The site on the DUF4286 family protein from Riemerella anatipestifer posed a problem of mixed chemistry. It combined largely nonpolar strands, neighboring helices and charged loop residues, so a binder had to cover greasy surface while accommodating the polar groups around it. The binder here was a nanobody (VHH). All structures and binding effects below were model predictions, and experiments might show something different.

Target sequence: MSILSLTFHCEQGSISEWKTYFKDGIINYHKETLNLKHYIASEVETDRLQEGTNFNLLLIFETIEDRTIFIKNELPNITTEVEKIFSDRVLIFATLLNPTAYNI

Starting nanobody: QVKLEESGGGSVQAGGSLRLSCAASGHIYSDSIMGWFRQVPGKEREGVARILSNIGLTWYADSVRDRFTISQDNAKNTVYLQMNSLKLEDTAIYYCTLVTLDPDRGGLPYYVWGQGTQVTVSS

Co-folded model of the target and the binder:
Amino acid sequence: MSILSLTFHCEQGSISEWKTYFKDGIINYHKETLNLKHYIASEVETDRLQEGTNFNLLLIFETIEDRTIFIKNELPNITTEVEKIFSDRVLIFATLLNPTAYNI
Amino acid sequence: QVKLEESGGGSVQAGGSLRLSCAASGHIYSDSIMGWFRQVPGKEREGVARILSNIGLTWYADSVRDRFTISQDNAKNTVYLQMNSLKLEDTAIYYCTLVTLDPDRGGLPYYVWGQGTQVTVSS
Repeated sequence: MSILSLTFHCEQGSISEWKTYFKDGIINYHKETLNLKHYIASEVETDRLQEGTNFNLLLIFETIEDRTIFIKNELPNITTEVEKIFSDRVLIFATLLNPTAYNI
Repeated sequence: QVKLEESGGGSVQAGGSLRLSCAASGHIYSDSIMGWFRQVPGKEREGVARILSNIGLTWYADSVRDRFTISQDNAKNTVYLQMNSLKLEDTAIYYCTLVTLDPDRGGLPYYVWGQGTQVTVSS
């Protein structure tokens, strides 16, 4: 089991548009074309909304190899699409996680 | 704190090439984004190129796509901007940037800026 954690920082003015895009486009379209075991999409809680909001996507893979293939072949398509629509109004951060324990 | 040191700016004729370097020092998170902005005096800074340091994924502004290449040397915490086929409109101050999410501010972006390096393209 391996995880790619994507954090999308959305500027205040882009949050509503991002929510629609995040729910209806990016996950559903790419899920069907990928060897993706599971995902969890979340809005990060914050009390500083005037400076933007973070959204997180945990992509869960069976193996580190599957995660590596996704990063090479599919992630560039996702980030390019986000950057075409939102430019620098959405920043994308990627963190590699290797689970040490899980109960799901 | 993180410190950025730029180098490699200068003057070149149109059609020429330059390579910018930016060395980062201090405590650097592996999921930081490094990149370049540029500014023409009297105008807002604009993004030029970015790299997600831990996975090597890149982004380019449309105005520089296919002419500029961002790359990194992770062992040295250094990013490079190879600038080919330079045009008069590429004349600007180029700033290296590093951005990370600040856990003390609920994950808001925190930017570190270099001092800037002048690039001048002449005909």

Residues were numbered sequentially along each chain, without an antibody numbering scheme. At the start, the nanobody's CDR1 loop lay against target Phe93 and Thr95, CDR2 spanned that strand and the helical residues from Ile71 to Glu83, and CDR3 reached across the strands to Arg48 and Glu51. Each design was built on, and compared with, the best one so far, called the template. Substituted residues always belong to the binder.

## Design 1

Aspartate 31 to threonine in CDR1 was paired with isoleucine 55 to valine in CDR2. Asp31 had hydrogen-bonded to target Thr95, and Ile55 had rested on target Ile71 and Leu96. The pair was computed to be unfavorable. Thr31 only grazed the strand, while Val55 met target Ile71, Leu75 and Ala94. The weaker contact at 31 was a possible cost, and the template stayed unchanged.

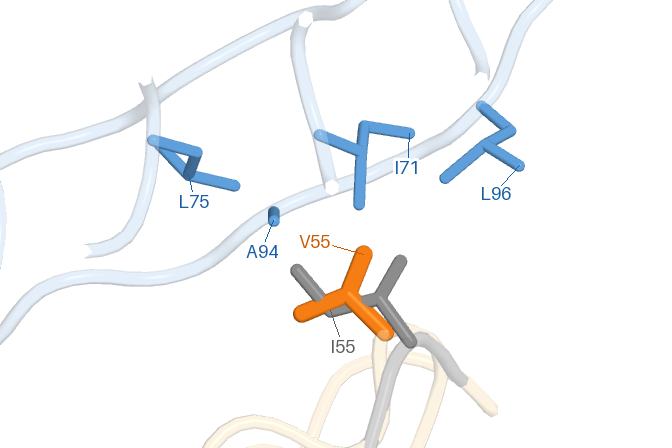
Isoleucine 55 to valine, with the old side chain gray, the new one orange, and target Ile71, Leu75, Ala94 and Leu96 blue. The close-ups each come from a single predicted structure, whose polar contacts are dashed; a bond that most other predictions lack is treated as absent in the text.

## Design 2

Isoleucine 55 to valine returned, now with serine 32 to alanine at a CDR1 position lacking steady target contact. The result was computed to be about neutral and was not kept. Ala32 remained uninvolved, Val55 again exchanged target Leu96 for Leu75 and Ala94, and binder Leu52 settled against target Ile92. Valine thus seemed tolerated, casting suspicion on Thr31 in design 1.

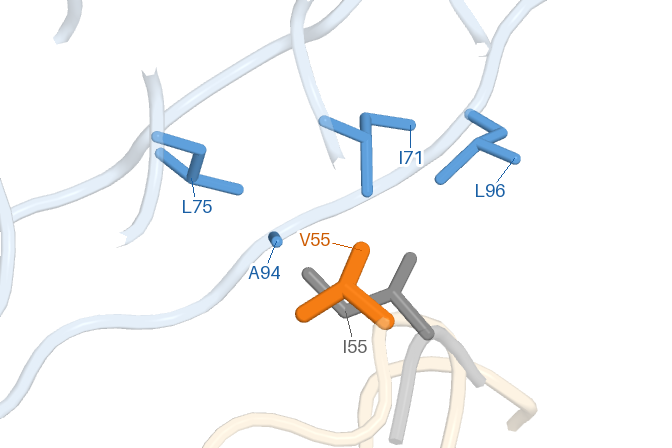
Isoleucine 55 to valine beside target Ile71, Leu75, Ala94 and Leu96.

## Design 3

Leucine 52 to isoleucine accompanied isoleucine 55 to valine. Leu52, in CDR2, had only brushed target Ile92 and Ala94. This combination was computed to be favorable and became the template. Ile52 sat against target Ile92, and Val55 against Ile71, Leu75 and Ala94. Since valine had brought no gain with other partners, isoleucine's branching near the backbone may have improved the nonpolar fit, alone or together with Val55.

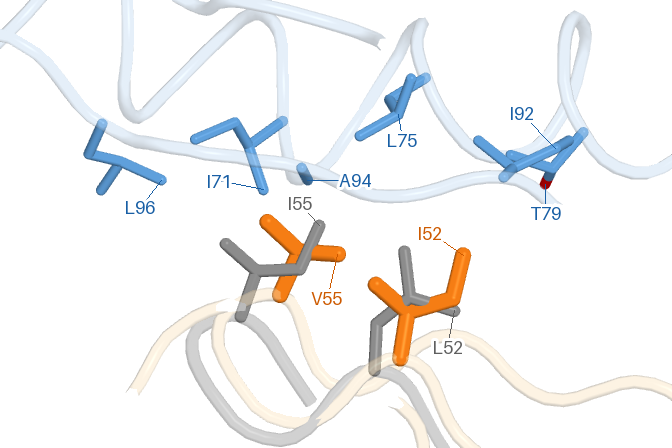
Leucine 52 to isoleucine and isoleucine 55 to valine among target Ile71, Leu75, Ile92 and Ala94.

## Design 4

The substitutions were isoleucine 33 to lysine in CDR1, with arginine 105 to serine and leucine 108 to isoleucine in CDR3. Ile33 had covered target Phe93, Arg105 had formed a salt bridge with Glu51, and Leu108 had leaned on Arg48 and Glu51. The set was computed to be strongly unfavorable. The nanobody could not be placed reliably, so any explanation, such as the lost salt bridge or a charge beside Phe93, remained speculative.

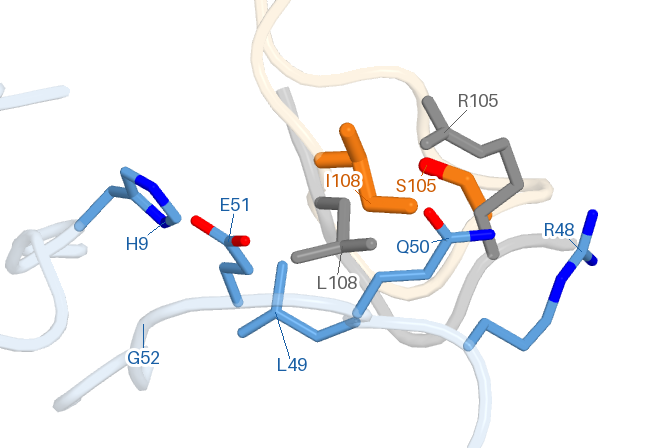
Arginine 105 to serine and leucine 108 to isoleucine near target Arg48, Leu49 and Glu51.

## Design 5

In CDR3, threonine 100 to serine came with leucine 101 to glycine. Thr100 had skimmed target Phe93, whereas Leu101 had fitted against Thr7 and Phe93. Together they were computed to be very unfavorable. Both new residues made only marginal contact with Phe93, although binder Tyr111 gained target Leu91. Removing leucine probably uncovered nonpolar surface, and glycine may have loosened the loop.

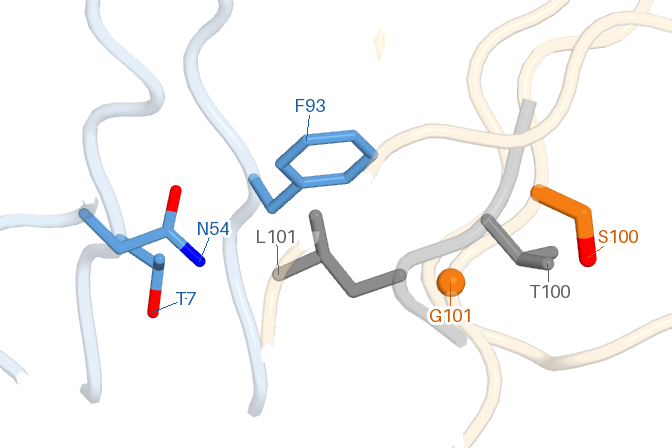
Threonine 100 to serine and leucine 101 to glycine by target Thr7 and Phe93.

## Design 6

Isoleucine 33 to leucine altered a contact with target Phe93, and tyrosine 111 to glycine removed a CDR3 ring lying just within reach of target Leu91. The design was computed to be unfavorable by a wide margin. Leu33 touched both Leu91 and Phe93, and Gly111 had no lasting contact. These contacts did not explain so large a decline.

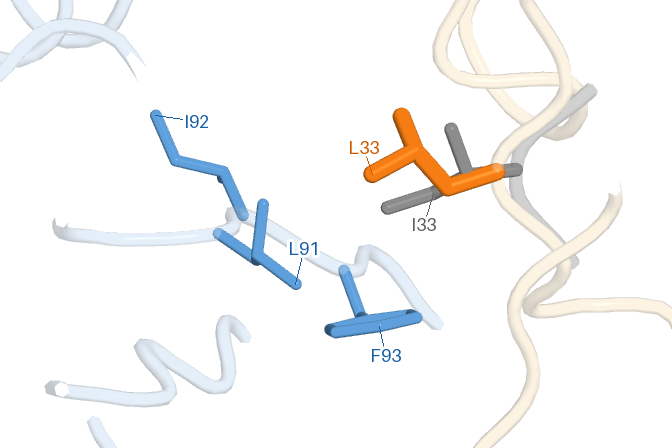
Isoleucine 33 to leucine over target Leu91, Ile92 and Phe93.

## Design 7

This design combined isoleucine 33 to tyrosine with asparagine 54 to tyrosine. Ile33 had lain on target Phe93, and binder Asn54, in CDR2, had nestled against target Ala94 and hydrogen-bonded to its backbone. The outcome was computed to be strongly unfavorable. Tyr33 retained Phe93, but Tyr54 gave up the hydrogen bond and met target Leu96, while binder Ile52 lost Ile92. The rings may have been too bulky for a close approach to the strand.

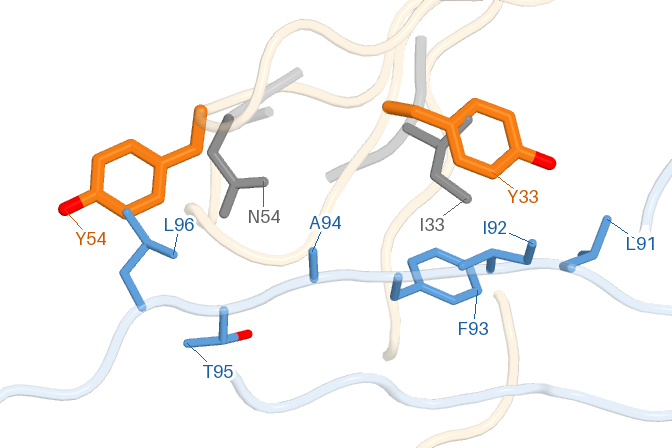
Isoleucine 33 to tyrosine and asparagine 54 to tyrosine along target Leu91 to Leu96.

## Design 8

Valine 55 to tyrosine was tried with proline 109 to arginine in CDR3. Val55 had contacted target Ile71, Leu75 and Ala94, and Pro109 had sat on His9 and Leu91. Their joint effect was computed to be highly unfavorable, and the nanobody shifted. Arg109 kept proline's partners and hydrogen-bonded to the backbone of target Asp88 and Arg89, and binder Val99 gained Leu91. However, Tyr55 reached only Leu96, and CDR2 lost target Ile92 and Pro76, suggesting that the new bonds could not offset disrupted packing.

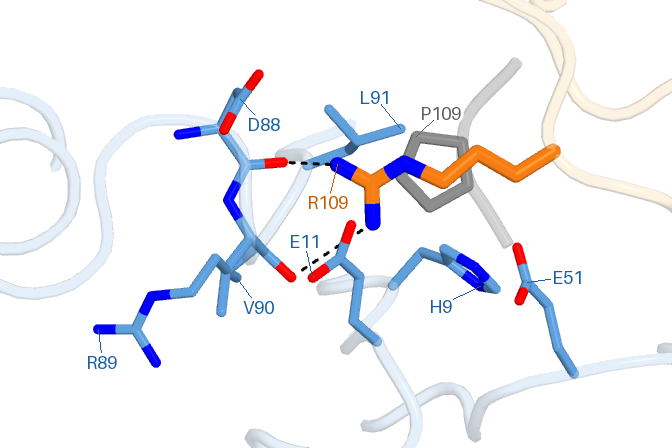
Proline 109 to arginine near target His9, Asp88, Arg89 and Leu91, with the old binder laid onto the new pose.

## Design 9

Aspartate 31 to arginine, arginine 50 to tyrosine and valine 55 to leucine entered together. Asp31 had bonded to target Thr95, and Val55 had occupied its nonpolar patch. Arg50, in CDR2, had by now traded its initial salt bridge with target Glu83 for contact with Asp88 and a hydrogen bond to the Ser87 backbone. The trio was computed to be very unfavorable. No dependable binding arrangement emerged, leaving the cause unresolved.

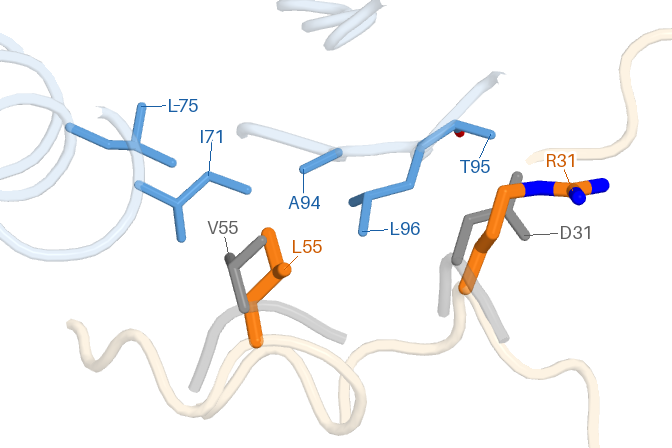
Aspartate 31 to arginine and valine 55 to leucine near target Ile71, Leu75, Ala94 and Thr95.

## Design 10

Serine 32 to alanine was joined by asparagine 54 to serine. Ser32 had no regular partner, while binder Asn54 had touched target Ala94 and bonded to its backbone. The pair was computed to be favorable, and both substitutions entered the template. Ser54 preserved the hydrogen bond, Ala32 stayed clear of the target, and binder Asp31 came against target Phe93. A smaller hydrogen-bonding side chain may have suited the strand edge, though Ala32 could also have contributed.

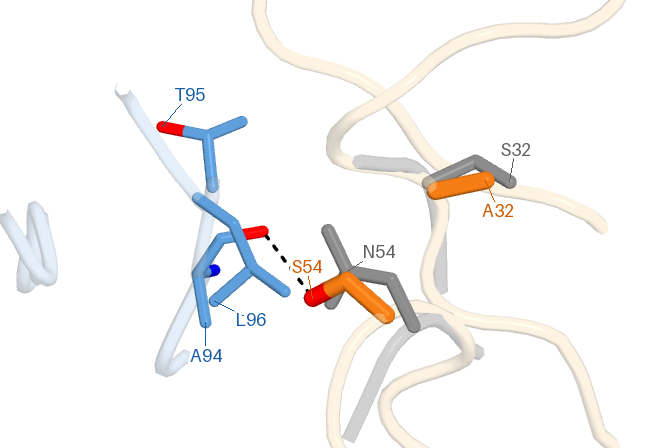
Serine 32 to alanine and asparagine 54 to serine near target Ala94, Thr95 and Leu96.

## Design 11

Each loop received a substitution: tyrosine 29 to proline, leucine 57 to valine and tyrosine 111 to arginine. Tyr29 had made no steady contact, Leu57 had covered target Leu75, Pro76 and Thr79, and Tyr111 had grazed Leu91. The combination was computed to be favorable, and all were carried forward. Val57 retained leucine's helical partners, Pro29 and Arg111 had none, and binder Leu108 moved from target Glu51 to Leu49. That nonpolar pairing or a stiffer CDR1 may have helped, but no single substitution could be credited.

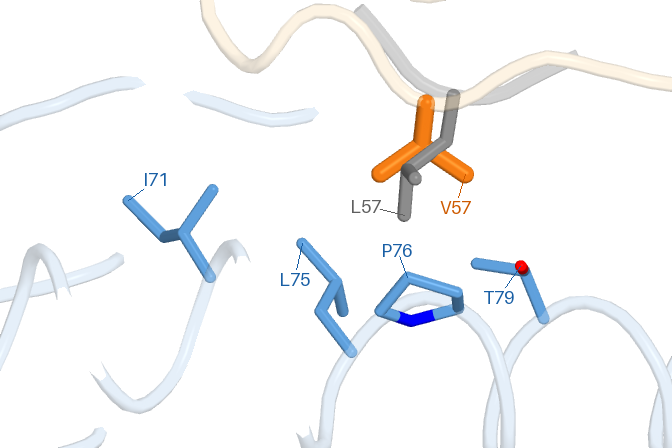
Leucine 57 to valine against target Leu75, Pro76 and Thr79.

## Design 12

Arginine 50 to glycine was combined with serine 54 to aspartate. Arg50 no longer had a steady partner, whereas Ser54 had bonded to the target Ala94 backbone. This was computed to be strongly unfavorable. Neither new residue engaged the target. Aspartate ordinarily cannot donate a hydrogen bond and would be repelled by a backbone carbonyl, a plausible cause, although Gly50 might also have destabilized the nanobody.

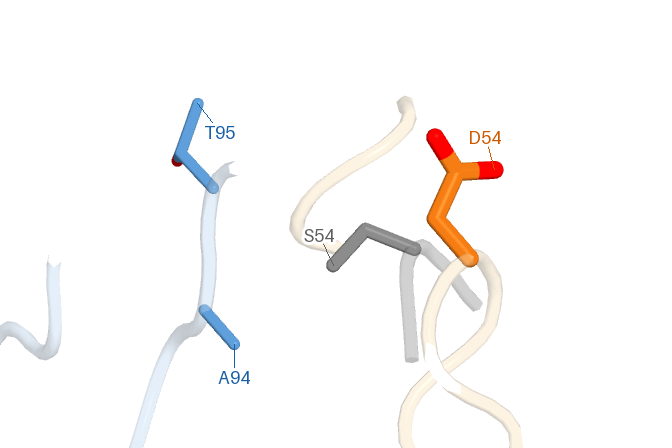
Serine 54 to aspartate beside target Ala94 and Thr95.

## Design 13

Arginine 50 to tryptophan and serine 54 to arginine came with glycine 107 to alanine in CDR3. Arg50 had been unengaged, Ser54 had bonded to target Ala94, and the Gly107 backbone had hydrogen-bonded to target Asn54. The design was computed to be highly unfavorable. Trp50 brushed target Thr79 and Glu83, and Arg54 abandoned Ala94 for Leu96. Ala107 kept its bond and binder Arg105 gained a backbone bond to target Arg48, but Leu108 slipped from Leu49 to Glu51. Losing the Ala94 bond again seemed a likely contributor.

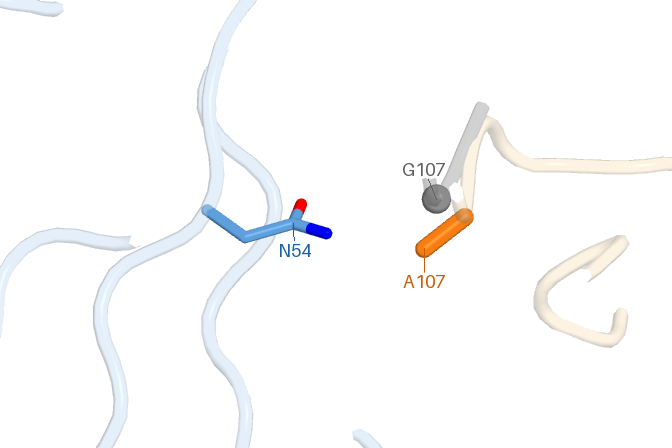
Glycine 107 to alanine next to target Asn54.

## Design 14

The next pair was leucine 101 to tyrosine and glycine 107 to leucine, at positions that had contacted target Thr7 and Phe93, and target Asn54, respectively. It was computed to be very unfavorable. Tyr101 held Phe93 but lost Thr7, and Leu107 retained the backbone bond. Binder Asp31 left Phe93, and Leu108 again exchanged Leu49 for Glu51. The added bulk may have unseated CDR3.

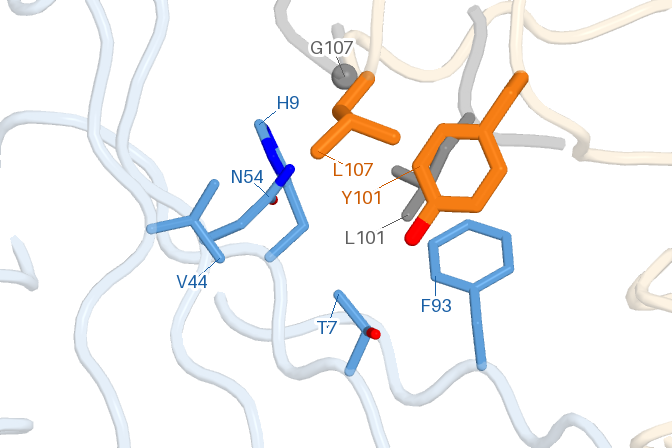
Leucine 101 to tyrosine and glycine 107 to leucine near target Thr7, Asn54 and Phe93.

## Design 15

Isoleucine 52 to tyrosine and glycine 107 to phenylalanine replaced residues that had met target Ile92 and Asn54, respectively. The result was computed to be unfavorable. Tyr52 kept Ile92 and reached target Thr79, which binder Val57 lost, while Val55 gained Leu96. Phe107 maintained the backbone bond, yet Leu108 once more left Leu49 for Glu51. This recurring shift suggested that a side chain at 107 altered the loop's seating.

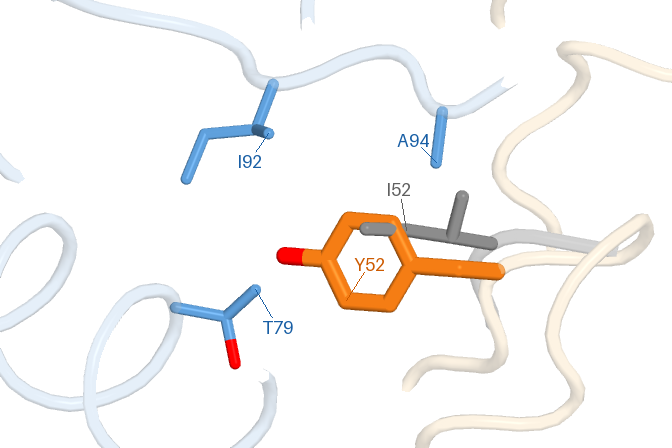
Isoleucine 52 to tyrosine by target Thr79, Ile92 and Ala94.

## Design 16

Aspartate 31 to glycine and isoleucine 33 to arginine changed CDR1 residues that had both rested on target Phe93. The pair was computed to be unfavorable. Gly31 only skimmed the strand. Arg33 kept Phe93, formed a salt bridge with target Glu83 and bonded to the Ile92 backbone. Those gains may have been outweighed by the cost of taking a charge out of water, or by the lost contact at 31.

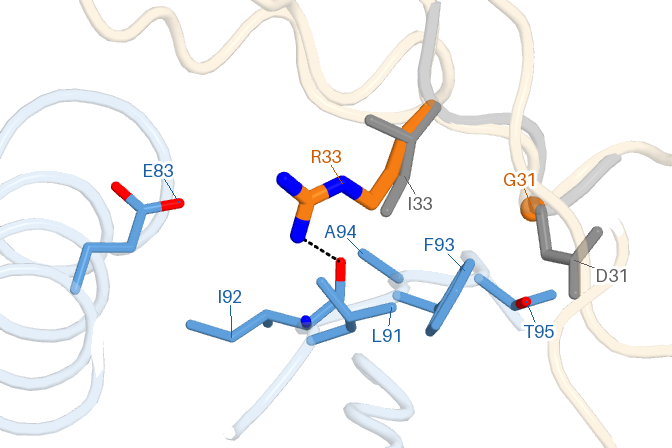
Aspartate 31 to glycine and isoleucine 33 to arginine near target Glu83, Ile92 and Phe93.

## Design 17

Tryptophan 59 to glutamate in CDR2 accompanied leucine 108 to glutamine. Trp59 had lain against target Glu83, and Leu108 against Leu49. These substitutions were computed to be unfavorable. Glu59 hydrogen-bonded to target Thr79 and the Thr80 backbone, while Gln108 kept Leu49 and bonded to the backbone of Gln50 and Glu51. Binder Arg50 gained a salt bridge with target Asp88, and Asp104 a backbone bond to Arg48. Such polar links compete with water and perhaps could not replace nonpolar burial.

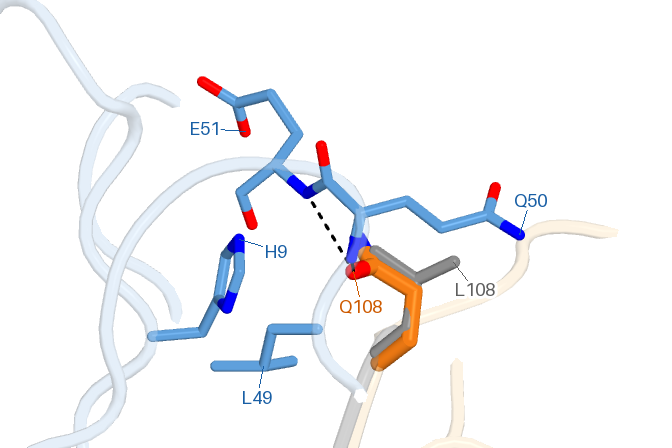
Leucine 108 to glutamine beside target Leu49, Gln50 and Glu51.

## Design 18

Isoleucine 33 to leucine, glycine 107 to threonine and proline 109 to tyrosine were introduced together. Ile33 had covered target Phe93, Gly107 had bonded to target Asn54, and Pro109 had contacted His9 and Leu91. The set was computed to be strongly unfavorable. Leu33 added Leu91 as Tyr109 lost it, and binder Asp31 left Phe93. Thr107 traded Asn54 for a hydrogen bond to Thr46 and contact with Thr46 and Leu49. Replacing both glycine and proline probably reshaped CDR3.

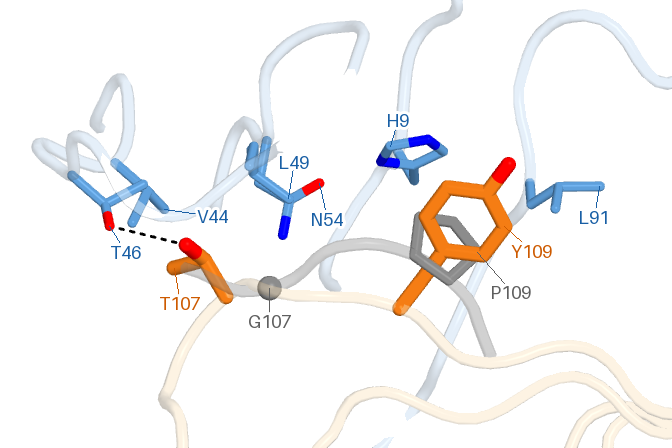
Glycine 107 to threonine and proline 109 to tyrosine near target His9, Thr46, Leu49, Asn54 and Leu91.

## What the predictions favored

Design 11 was the best overall, computed to be far more favorable than the start, with a confidently predicted interface. It carried Pro29, Ala32, Ile52, Ser54, Val55, Val57 and Arg111.

Final nanobody: QVKLEESGGGSVQAGGSLRLSCAASGHIPSDAIMGWFRQVPGKEREGVARIISSVGVTWYADSVRDRFTISQDNAKNTVYLQMNSLKLEDTAIYYCTLVTLDPDRGGLPYRVWGQGTQVTVSS

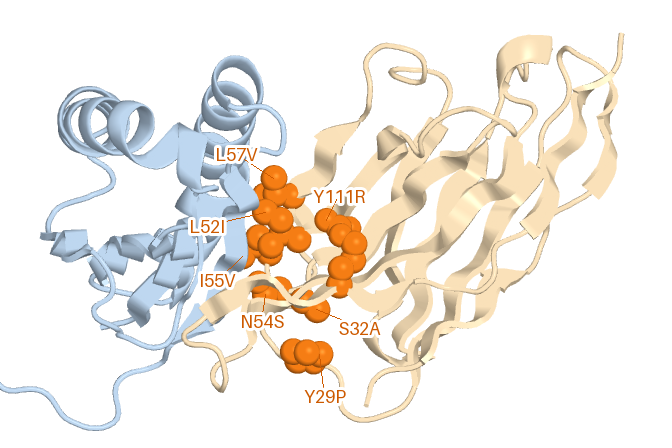
The final complex, with the target pale blue, the binder pale orange and side chains differing from the start as orange spheres.

The predictions favored compact nonpolar side chains over the target's strands and helices. Binder Ile33, Val99 and Leu101 surrounded target Phe93, assisted by Asp31. Ile52 met target Ile92, while Val55 and Val57 covered Ile71, Leu75, Pro76, Thr79 and Ala94. The larger Trp59 lay against target Glu83.

At binder position 54, they favored a small, neutral side chain able to hydrogen-bond to the target Ala94 backbone. In CDR3, they favored glycine at 107, bonded through its backbone to target Asn54, with Leu108 on target Leu49 and Pro109 on His9 and Leu91.

Because substitutions came in groups, the cautions were inferences. The predictions argued against replacing Ile33 or Gly107, placing aromatic rings at 52, 54 or 55, putting a charge at 54, stripping the side chain from 101, and trading nonpolar packing for extra hydrogen bonds or salt bridges.